Target: a globin from Arthrobacter, possibly one domain of the full protein.

Target sequence: MDPAGTAADGAEVTTEADYSDTFYGQVGGHETFKKIIHVFYQGIAADPVLRAMYAEEDLGPAEHRMLMFIEQYWGGPRTYLEERGHPRLRMRHVPFAITPEARDRWLAAMRAGLDAVEISPLHEATLWDYLERAAASLVNAPSDPSQTLR

Starting binder sequence: NSSSMSLREVFELALFILQMLIANGAVDVKFDGEDEPINVRNLSDEQKVEAFQELVRRVASNYGVEIDEEEYEEYLDEAIERLFDFAEQFLQ

Predicted starting complex, target first:
């Protein structure tokens, strides 16, 4: 099941009242995601490994951005802009370096966020599976000892 | 699930990842041939596209998805538009 595909289709919703057909609306909308993300950032703030990854003194702005992003991704309010994307020259490189430890701690903080709300087991599994897939794709697969983990 | 991921799903996951990283702001990106990492929120437009394409490649590899060139170019155009709309909203 592709929650992003479903959320992307729901991105054509033009009114707040129409969110009932989106994943966002079905799990409880703004209040559900607000709680998930707040608890997630409480976990980040309390974890020295994760906290050290943020340069900001105040995580509030990051929490707000993450909340706005996650709501929009799962079918909440969206903004239309007139814009063209342009192909760029491709380069082969490995631009991300996240350790397995940081990934695991991130998932634990997100697990705590999910545990703080009451949503159906099916919806919870959908969110969790997607977040696990995303986290797994962030970790570099070291095939060369010269690659550096953060 | 892991054995039936489509190329469209690969692009959606890669887009989710990059947008999540940009919203979160904690991660740096290190491009080949550059000495210093760049925080994901400070990437140029060209660097955003490069990072996105790397994530597409990584996700496709992780889940055994073969990349068809024509589909790739079509989905890339769609994803770039969405990425830049997102960036205008979240990088102010």
């Amino acid at each position: 099941m592709d929650p992003a595909g479903t959320a992307a289709d729901g991105a054509e919703v033009t009114t707040e009242a129409d969110y009932s057909d989106t994943f966002y609306g079905q799990v409880g909308g703004h209040e559900t995601f607000k709680k998930i993300i707040h608890v997630f950032y409480q976990g980040i703030a309390a974890d020295p490994v994760l906290r050290a990854m943020y340069a900001e003194e105040d995580l509030g702005p990051a929490e707000h951005r993450m909340l706005m992003f996650i709501e929009q991704y799962w079918g909440g309010p969206r903004t239309y802009l007139e814009e063209r994307g342009h192909p760029r020259l491709r380069m082969r490189h490995v631009p991300f370096a996240i350790t397995p430890e940081a990934r695991d701690r991130w998932l634990a903080a997100m697990r705590a966020g999910l545990d703080a709300v009451e949503i159906s087991p099916l919806h919870e599994a959908t969110l969790w599976d997607y977040l696990e897939r995303a986290a797994a794709s962030l970790v570099n697969a070291p095939s060369d000892p010269s690659q550096t983990l953060r | 699930n892991s054995s039936s991921m489509s190329l469209r799903e690969v692009f959606e996951l890669a887009l989710f990842i990059l947008q999540m990283l940009i919203a979160n702001g904690a991660v740096d990106v290190k491009f080949d041939g550059e000495d210093e990492p760049i925080n994901v929120r400070n990437l140029s437009d060209e660097q955003k596209v490069e990072a996105f394409q790397e994530l597409v490649r990584r996700v496709a590899s992780n889940y055994g998805v073969e990349i068809d060139e024509e589909e790739y170019e079509e989905y890339l155009d769609e994803a770039i538009e969405r990425l830049f709309d997102f960036a205008e909203q979240f990088l102010q």

Nothing here is measured in a lab: the structures are modelled, and each effect is called from a structure prediction model's score for the interface.

## Round 1: positions 59 and 73

Two helix swaps go in together: glutamine in place of Val59 (helix 2) and aspartate in place of Glu73 (helix 3). The pair is predicted to be strongly deleterious, so the parent sequence stays as it is. Val59 only grazes the target's Ser137, and Glu73 has no steady contact. With both changed, the model no longer places the binder with confidence, so the new contacts can't be read. The old ones don't explain so large a drop.

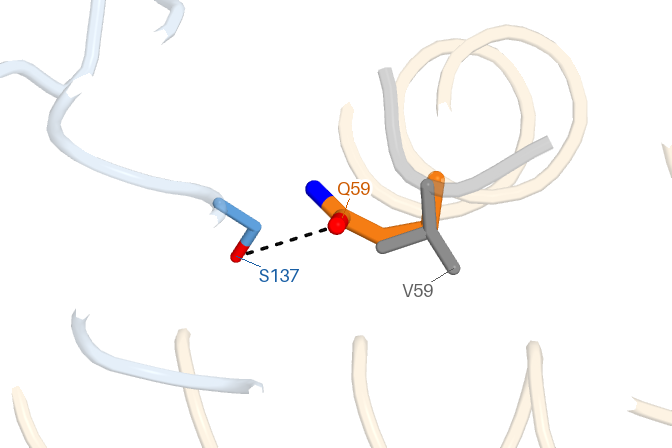
Close-up of glutamine in place of Val59 near the target's Ser137, with the old side chain gray, the new one orange and the target blue. Only one of the repeated predictions is pictured each time, with dashes for its possible hydrogen bonds; only those that persist from model to model count as bonds in the text.

## Round 2: position 19

This round tries methionine in place of Gln19, on helix 1. Predicted binding is stronger, and the swap joins the parent sequence. Both side chains pack on the target's Phe69. The less polar methionine probably suits that aromatic ring better. Elsewhere, the binder's Glu12 gains a hydrogen bond to the target's Tyr73, while Arg58 loses one to Asn140.

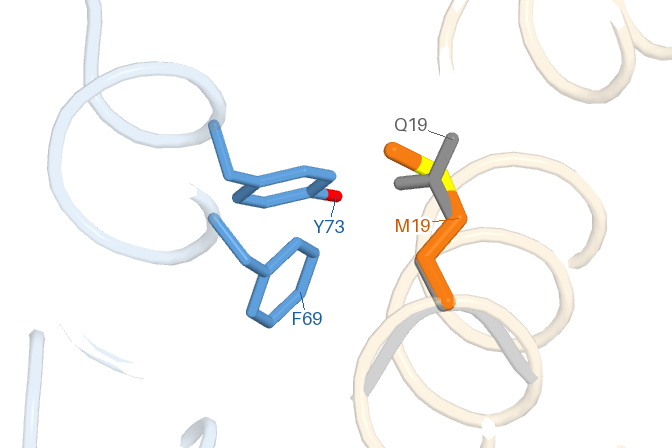
Close-up of methionine in place of Gln19, with the target's Phe69 and Tyr73.

## Round 3: positions 13 and 32

Valine in place of Leu13 (helix 1) is paired with glutamate in place of Asp32 (loop). Computed binding goes down, and neither swap is kept. Leu13 packs on the target's Tyr130, Arg133 and Ala134, and its backbone hydrogen-bonds to Tyr130. Valine keeps Tyr130 and Arg133 but loses Ala134 and the backbone bond, perhaps because the smaller side chain fills less space. Position 32 keeps its backbone pairing with the target's His93 but no longer packs there. The two effects can't be separated.

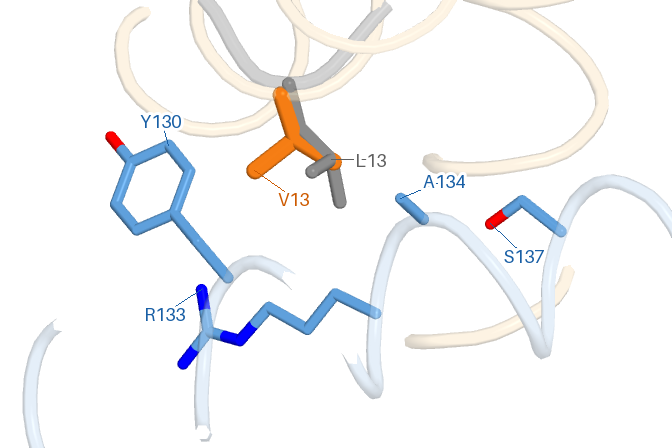
Close-up of valine in place of Leu13, with the target's Tyr130, Arg133, Ala134 and Ser137.

## Round 4: positions 85 and 90

On helix 3, glutamate replaces Asp85 and isoleucine replaces Phe90. The pair ranks higher than the parent sequence and is carried forward. The local contacts don't explain why. Asp85 packs on the target's Leu81, whereas glutamate only brushes Tyr80 and Leu81. Phe90 packs on Arg65, Met68 and Phe69, whereas isoleucine keeps only Arg65. Farther off, the binder's Arg41 gains a salt bridge with the target's Glu56, and Gln53 now packs on Met91.

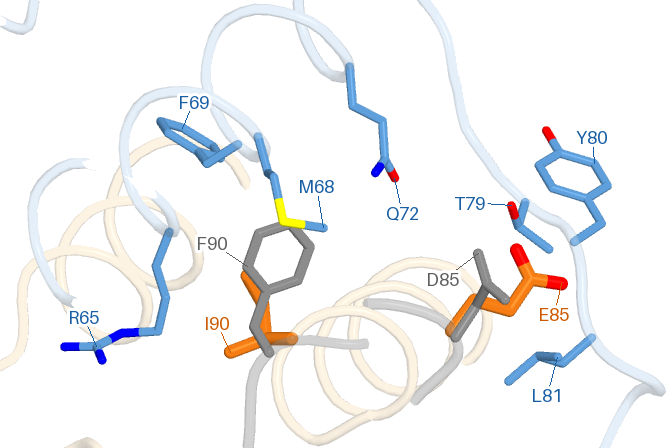
Close-up of isoleucine in place of Phe90 and glutamate in place of Asp85, with the target's Arg65, Met68, Phe69, Gln72, Thr79, Tyr80 and Leu81.

## Round 5: position 50

Here alanine stands in place of Glu50, on helix 2. The swap is predicted to be neutral, and the parent sequence is unchanged. Glu50 packs on the target's Leu89 and forms a salt bridge with Arg92. Alanine has no charge to offer Arg92 and packs on Met91 instead. Backbone pairings from Asp28 to Ala97 and from Lys30 to Pro95 also disappear, while Phe31 gains packing on Met91 and Arg58 bonds to the backbone of Phe96. These gains may offset the losses.

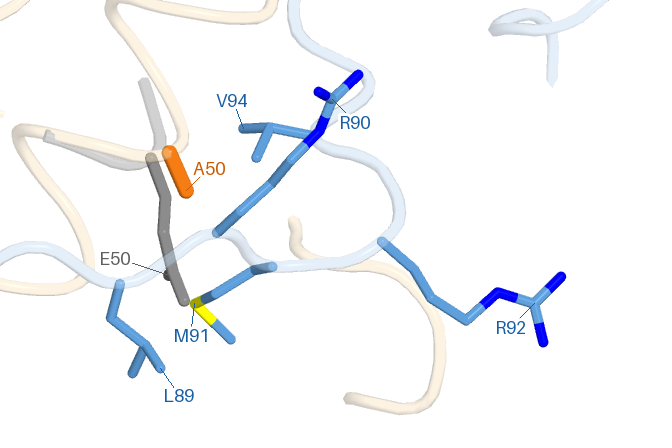
Close-up of alanine in place of Glu50, with the target's Leu89, Arg90, Met91, Arg92 and Val94.

## Round 6: positions 30 and 80

Asparagine replaces Lys30 in the loop, and aspartate replaces Ile80 on helix 3. Predicted binding is much weaker, and both swaps are dropped. Lys30 pairs backbone to backbone with the target's Pro95; asparagine hardly reaches it. Aspartate still packs on the target's His86, where Ile80 did, and adds a hydrogen bond. That bond evidently doesn't rescue the pair. The loop also loses Asp28's pairing with Ala97, which may contribute.

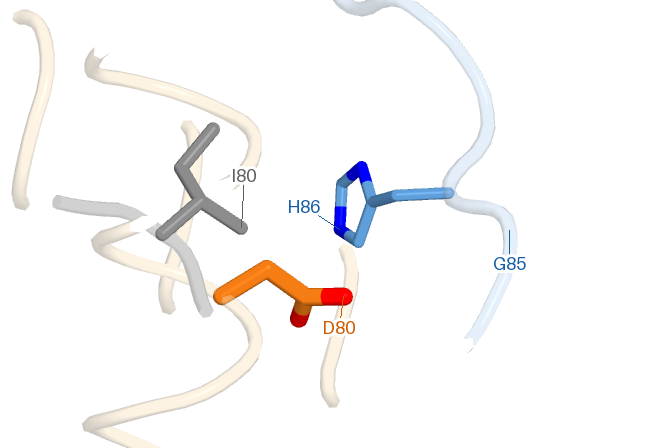
Close-up of aspartate in place of Ile80, with the target's Gly85 and His86.

## Round 7: positions 22 and 34

Proline goes in place of Ile22, within helix 1, and aspartate in place of Glu34, in the loop. Together they rank far lower, and the parent sequence stands. Ile22 makes only slight contact with the target's Arg65, while Glu34 holds a salt bridge with Arg92. The changed binder has no reliable modelled placement. Proline disrupts helices, so damage to helix 1 is a likely cause, though the pair doesn't isolate it.

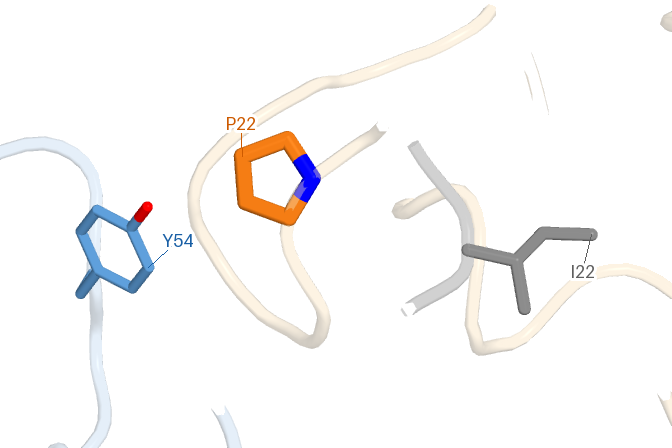
Close-up of proline in place of Ile22 near the target's Tyr54, with the variant laid onto the earlier design's pose.

## Round 8: positions 16 and 77

The swaps are glutamate in place of Phe16, on helix 1, and asparagine in place of Asp77, on helix 3. The pair is predicted to be severely deleterious and is not kept. Phe16 packs among the target's Phe69, Ile70, Tyr73, Tyr130, Leu131 and Ala134; a charged side chain probably suits that largely greasy, aromatic setting badly. Asparagine also removes the charge that lets Asp77 form a salt bridge with the target's Arg88. Again the model settles on no trustworthy arrangement.

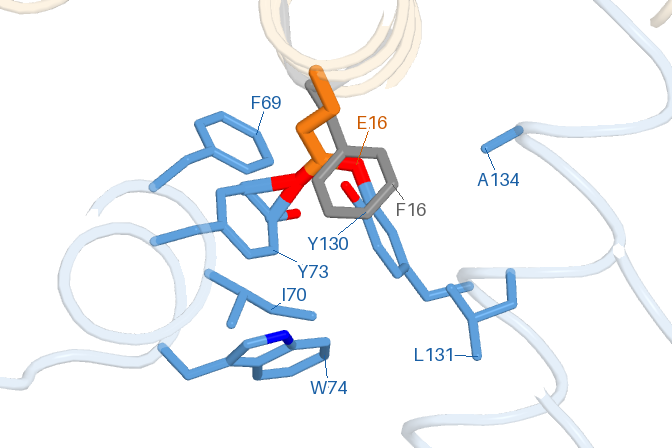
Close-up of glutamate in place of Phe16, with the target's Phe69, Ile70, Tyr73, Trp74, Tyr130, Leu131 and Ala134.

## Round 9: positions 24 and 28

Aspartate takes the place of Asn24 at helix 1, and asparagine that of Asp28 in the loop. Computed binding goes up, and both swaps enter the parent sequence. Residue 24 keeps its hydrogen bonds to the target's Tyr41 and Tyr54, and its backbone now bonds to Arg65. Aspartate's negative charge may also suit the neighborhood of that arginine. Residue 28 keeps its backbone pairing with Ala97. The gain comes despite losing Asp32's pairing with His93 and Arg41's salt bridge with Glu56.

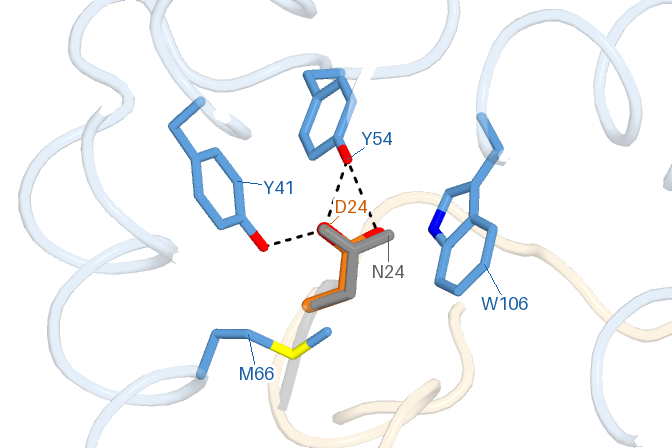
Close-up of aspartate in place of Asn24, with the target's Tyr41, Tyr54, Met66 and Trp106.

## Round 10: position 57

Asparagine is tried in place of Arg57, on helix 2. It is predicted to be neutral, and the parent sequence doesn't change. Arg57 touches the target's Met91 and His93 only lightly, and asparagine keeps just a trace of Met91, so there is little to lose. Elsewhere, Asp32 regains its backbone pairing with His93, while Asn62 loses a hydrogen bond to Ser137.

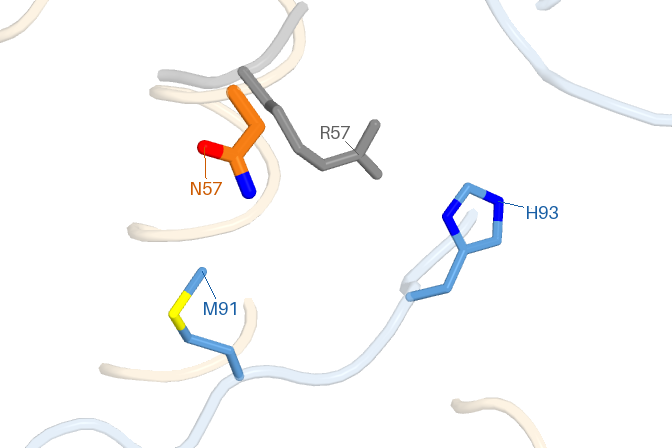
Close-up of asparagine in place of Arg57, with the target's Met91 and His93.

## Round 11: positions 30 and 44

Both swaps are in the loop: glutamate in place of Lys30 and threonine in place of Ser44. Predicted binding holds level, and neither is adopted. Position 30 keeps its backbone pairing with the target's Pro95 and now packs on it too, even with the charge reversed. Position 44 has no steady contact before or after.

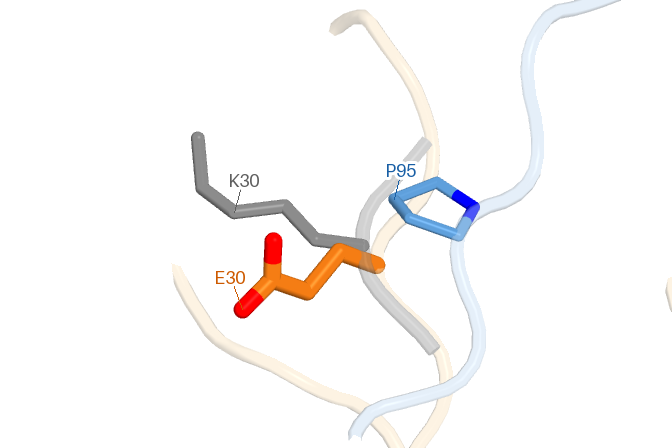
Close-up of glutamate in place of Lys30, with the target's Pro95.

## Round 12: positions 24 and 61

Asparagine returns in place of Asp24, alongside lysine in place of Ser61 on helix 2. The pair ranks lower, so Asp24 and Ser61 remain. Asparagine still bonds to the target's Tyr41 and Tyr54 and adds packing on Met66, but the backbone bond to Arg65 is gone. Losing the negative charge near Arg65 may matter. Position 61 touches nothing steadily in either version, though its swap can't be ruled out as a cause.

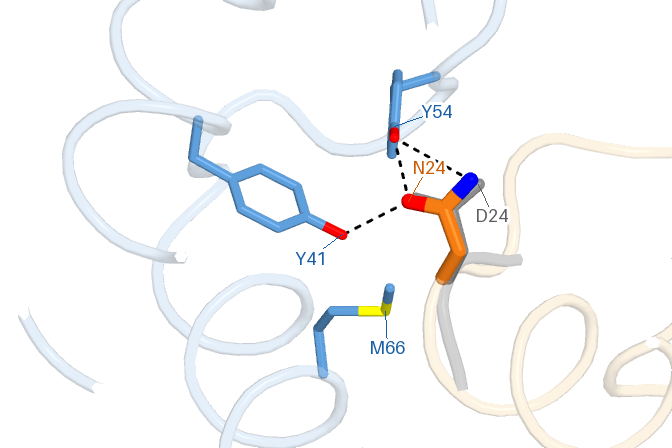
Close-up of asparagine in place of Asp24, with the target's Tyr41, Tyr54 and Met66.

## Round 13: positions 13 and 41

Serine replaces Leu13 on helix 1, and glutamate replaces Arg41 in the loop. Predicted binding is weaker, and the parent sequence holds. Leu13's packing on the target's Tyr130, Arg133 and Ala134 shrinks to a faint touch on Arg133, as might be expected of a small, polar side chain. Glutamate at 41 exchanges a like-charge clash with Arg65 for a salt bridge, but now sits near the target's Glu56. That trade does not lift the pair.

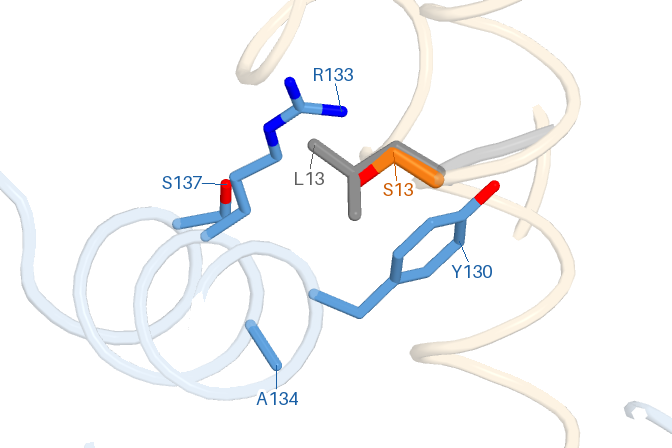
Close-up of serine in place of Leu13, with the target's Tyr130, Arg133, Ala134 and Ser137.

## Round 14: positions 55 and 82

Tyrosine in place of Leu55 (helix 2) comes with valine in place of Arg82 (helix 3). The combination is predicted to be neutral and is set aside. Tyrosine keeps the packing on the target's Phe96, adds Leu138 and hydrogen-bonds to that residue's backbone. Against this, Arg58 stops packing on Phe96 and Glu12 loses its bond to Tyr73. Position 82 makes only fleeting contacts either way.

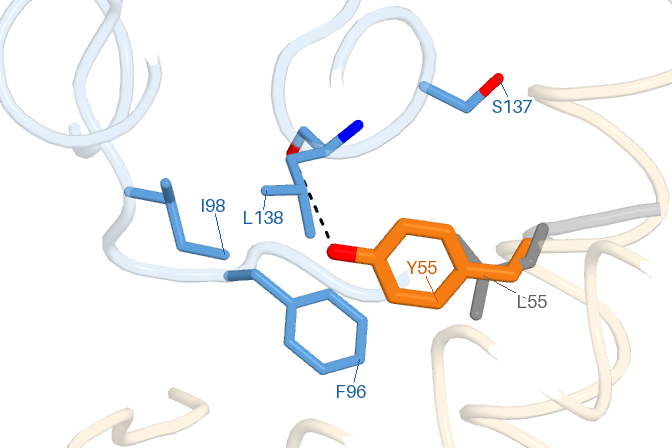
Close-up of tyrosine in place of Leu55, with the target's Phe96, Ile98, Ser137 and Leu138.

## Round 15: positions 28 and 80

Valine replaces Asn28 in the loop, and leucine replaces Ile80 on helix 3. The pair is predicted to be beneficial and becomes part of the parent sequence. Both positions keep their contacts: backbone pairing with the target's Ala97 at 28, packing on His86 at 80. New ones appear elsewhere: Val49 packs on Pro87, Glu85 forms a salt bridge with Arg78, and Gln89 bonds to the backbone of Thr79. Which swap brings them is unclear.

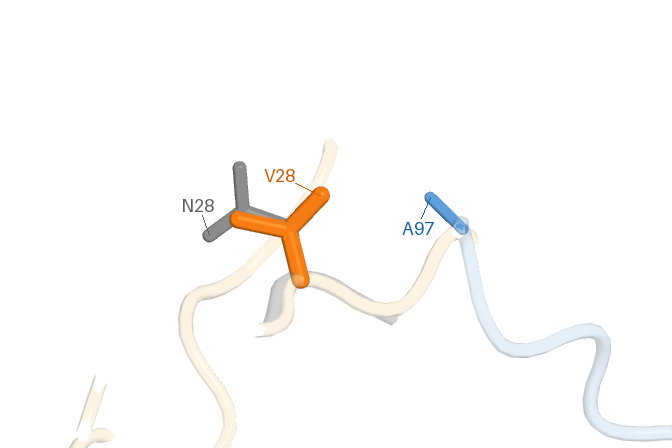
Close-up of valine in place of Asn28, with the target's Ala97.

## Round 16: position 59

Asparagine now goes in place of Val59, on helix 2. Computed binding stays about the same, so valine is retained. Asparagine's polar side chain forms a hydrogen bond to the target's Ser137, which Val59 merely grazes. Yet Val28 loses its backbone pairing with Ala97, which may cancel the benefit.

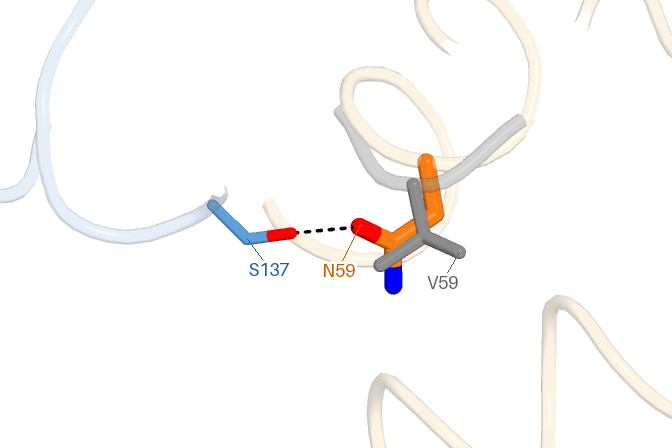
Close-up of asparagine in place of Val59, with the target's Ser137.

## Round 17: positions 21 and 45

Isoleucine replaces Leu21 on helix 1, and valine replaces Asp45 on helix 2. The pair ranks lower and is not carried forward. Isoleucine packs on the target's Phe96 and Leu138 just as leucine does. Valine still packs on Pro87 but, being uncharged, gives up Asp45's salt bridge with Arg84. Glu46 and Phe84 also lose their packing on Pro87. The lost charge pair is a plausible cause, not an isolated one.

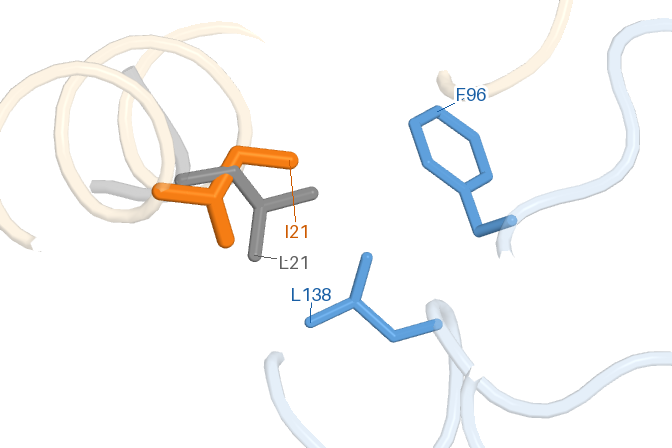
Close-up of isoleucine in place of Leu21, with the target's Phe96 and Leu138.

## The best design

The best design is the parent sequence as it stands after round 15. It differs from the start by Met19, Asp24, Val28, Leu80, Glu85 and Ile90, and its predicted binding is far stronger.

Final binder sequence: NSSSMSLREVFELALFILMMLIADGAVVVKFDGEDEPINVRNLSDEQKVEAFQELVRRVASNYGVEIDEEEYEEYLDEALERLFEFAEQILQ

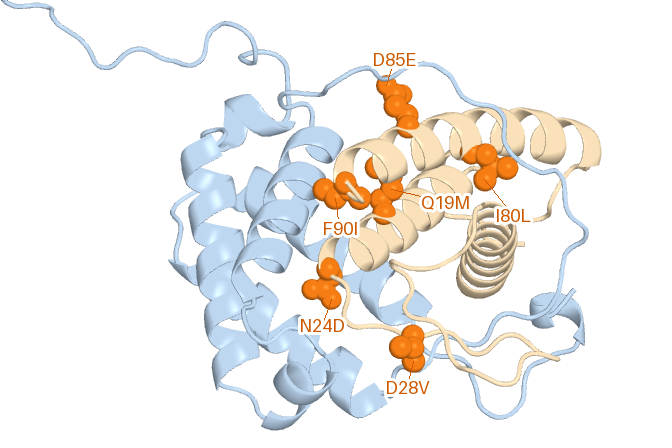
The whole final complex, with the target pale blue, the binder pale orange and the side chains that differ from the start shown as orange spheres.

## What this target wants from a binder

The predictions favor a greasy face on helix 1. Phe16 sits among the target's Phe69, Tyr73 and Tyr130, and Leu13 packs beside Tyr130 and Ala134. Glutamate at 16 and valine or serine at 13 all came in pairs that scored worse, so large nonpolar side chains look safest there. Methionine at 19, tested alone, is the clearest single gain.

At 24, aspartate is favored over asparagine in both directions, though always with a partner swap. It bonds to Tyr41 and Tyr54, close to Arg65. Acidic residues also suit the target's other arginines: Asp45 faces Arg84, and Asp77 faces Arg88. Replacing either coincided with a loss. The charge at 50 seems less essential, since alanine alone is neutral.

In the loop, backbone pairing with Ala97 and Pro95 recurs in the better designs. Valine at 28 and either lysine or glutamate at 30 are compatible with it. On helix 3, a nonpolar residue at 80 looks preferable to aspartate beside His86, and glutamate at 85 with isoleucine at 90 is favored as a pair.

Positions 57 and 59 tolerate asparagine, so they offer room for change but little predicted gain. What to avoid is proline within helix 1, charge in the pocket around Phe16, and trimming at Leu13.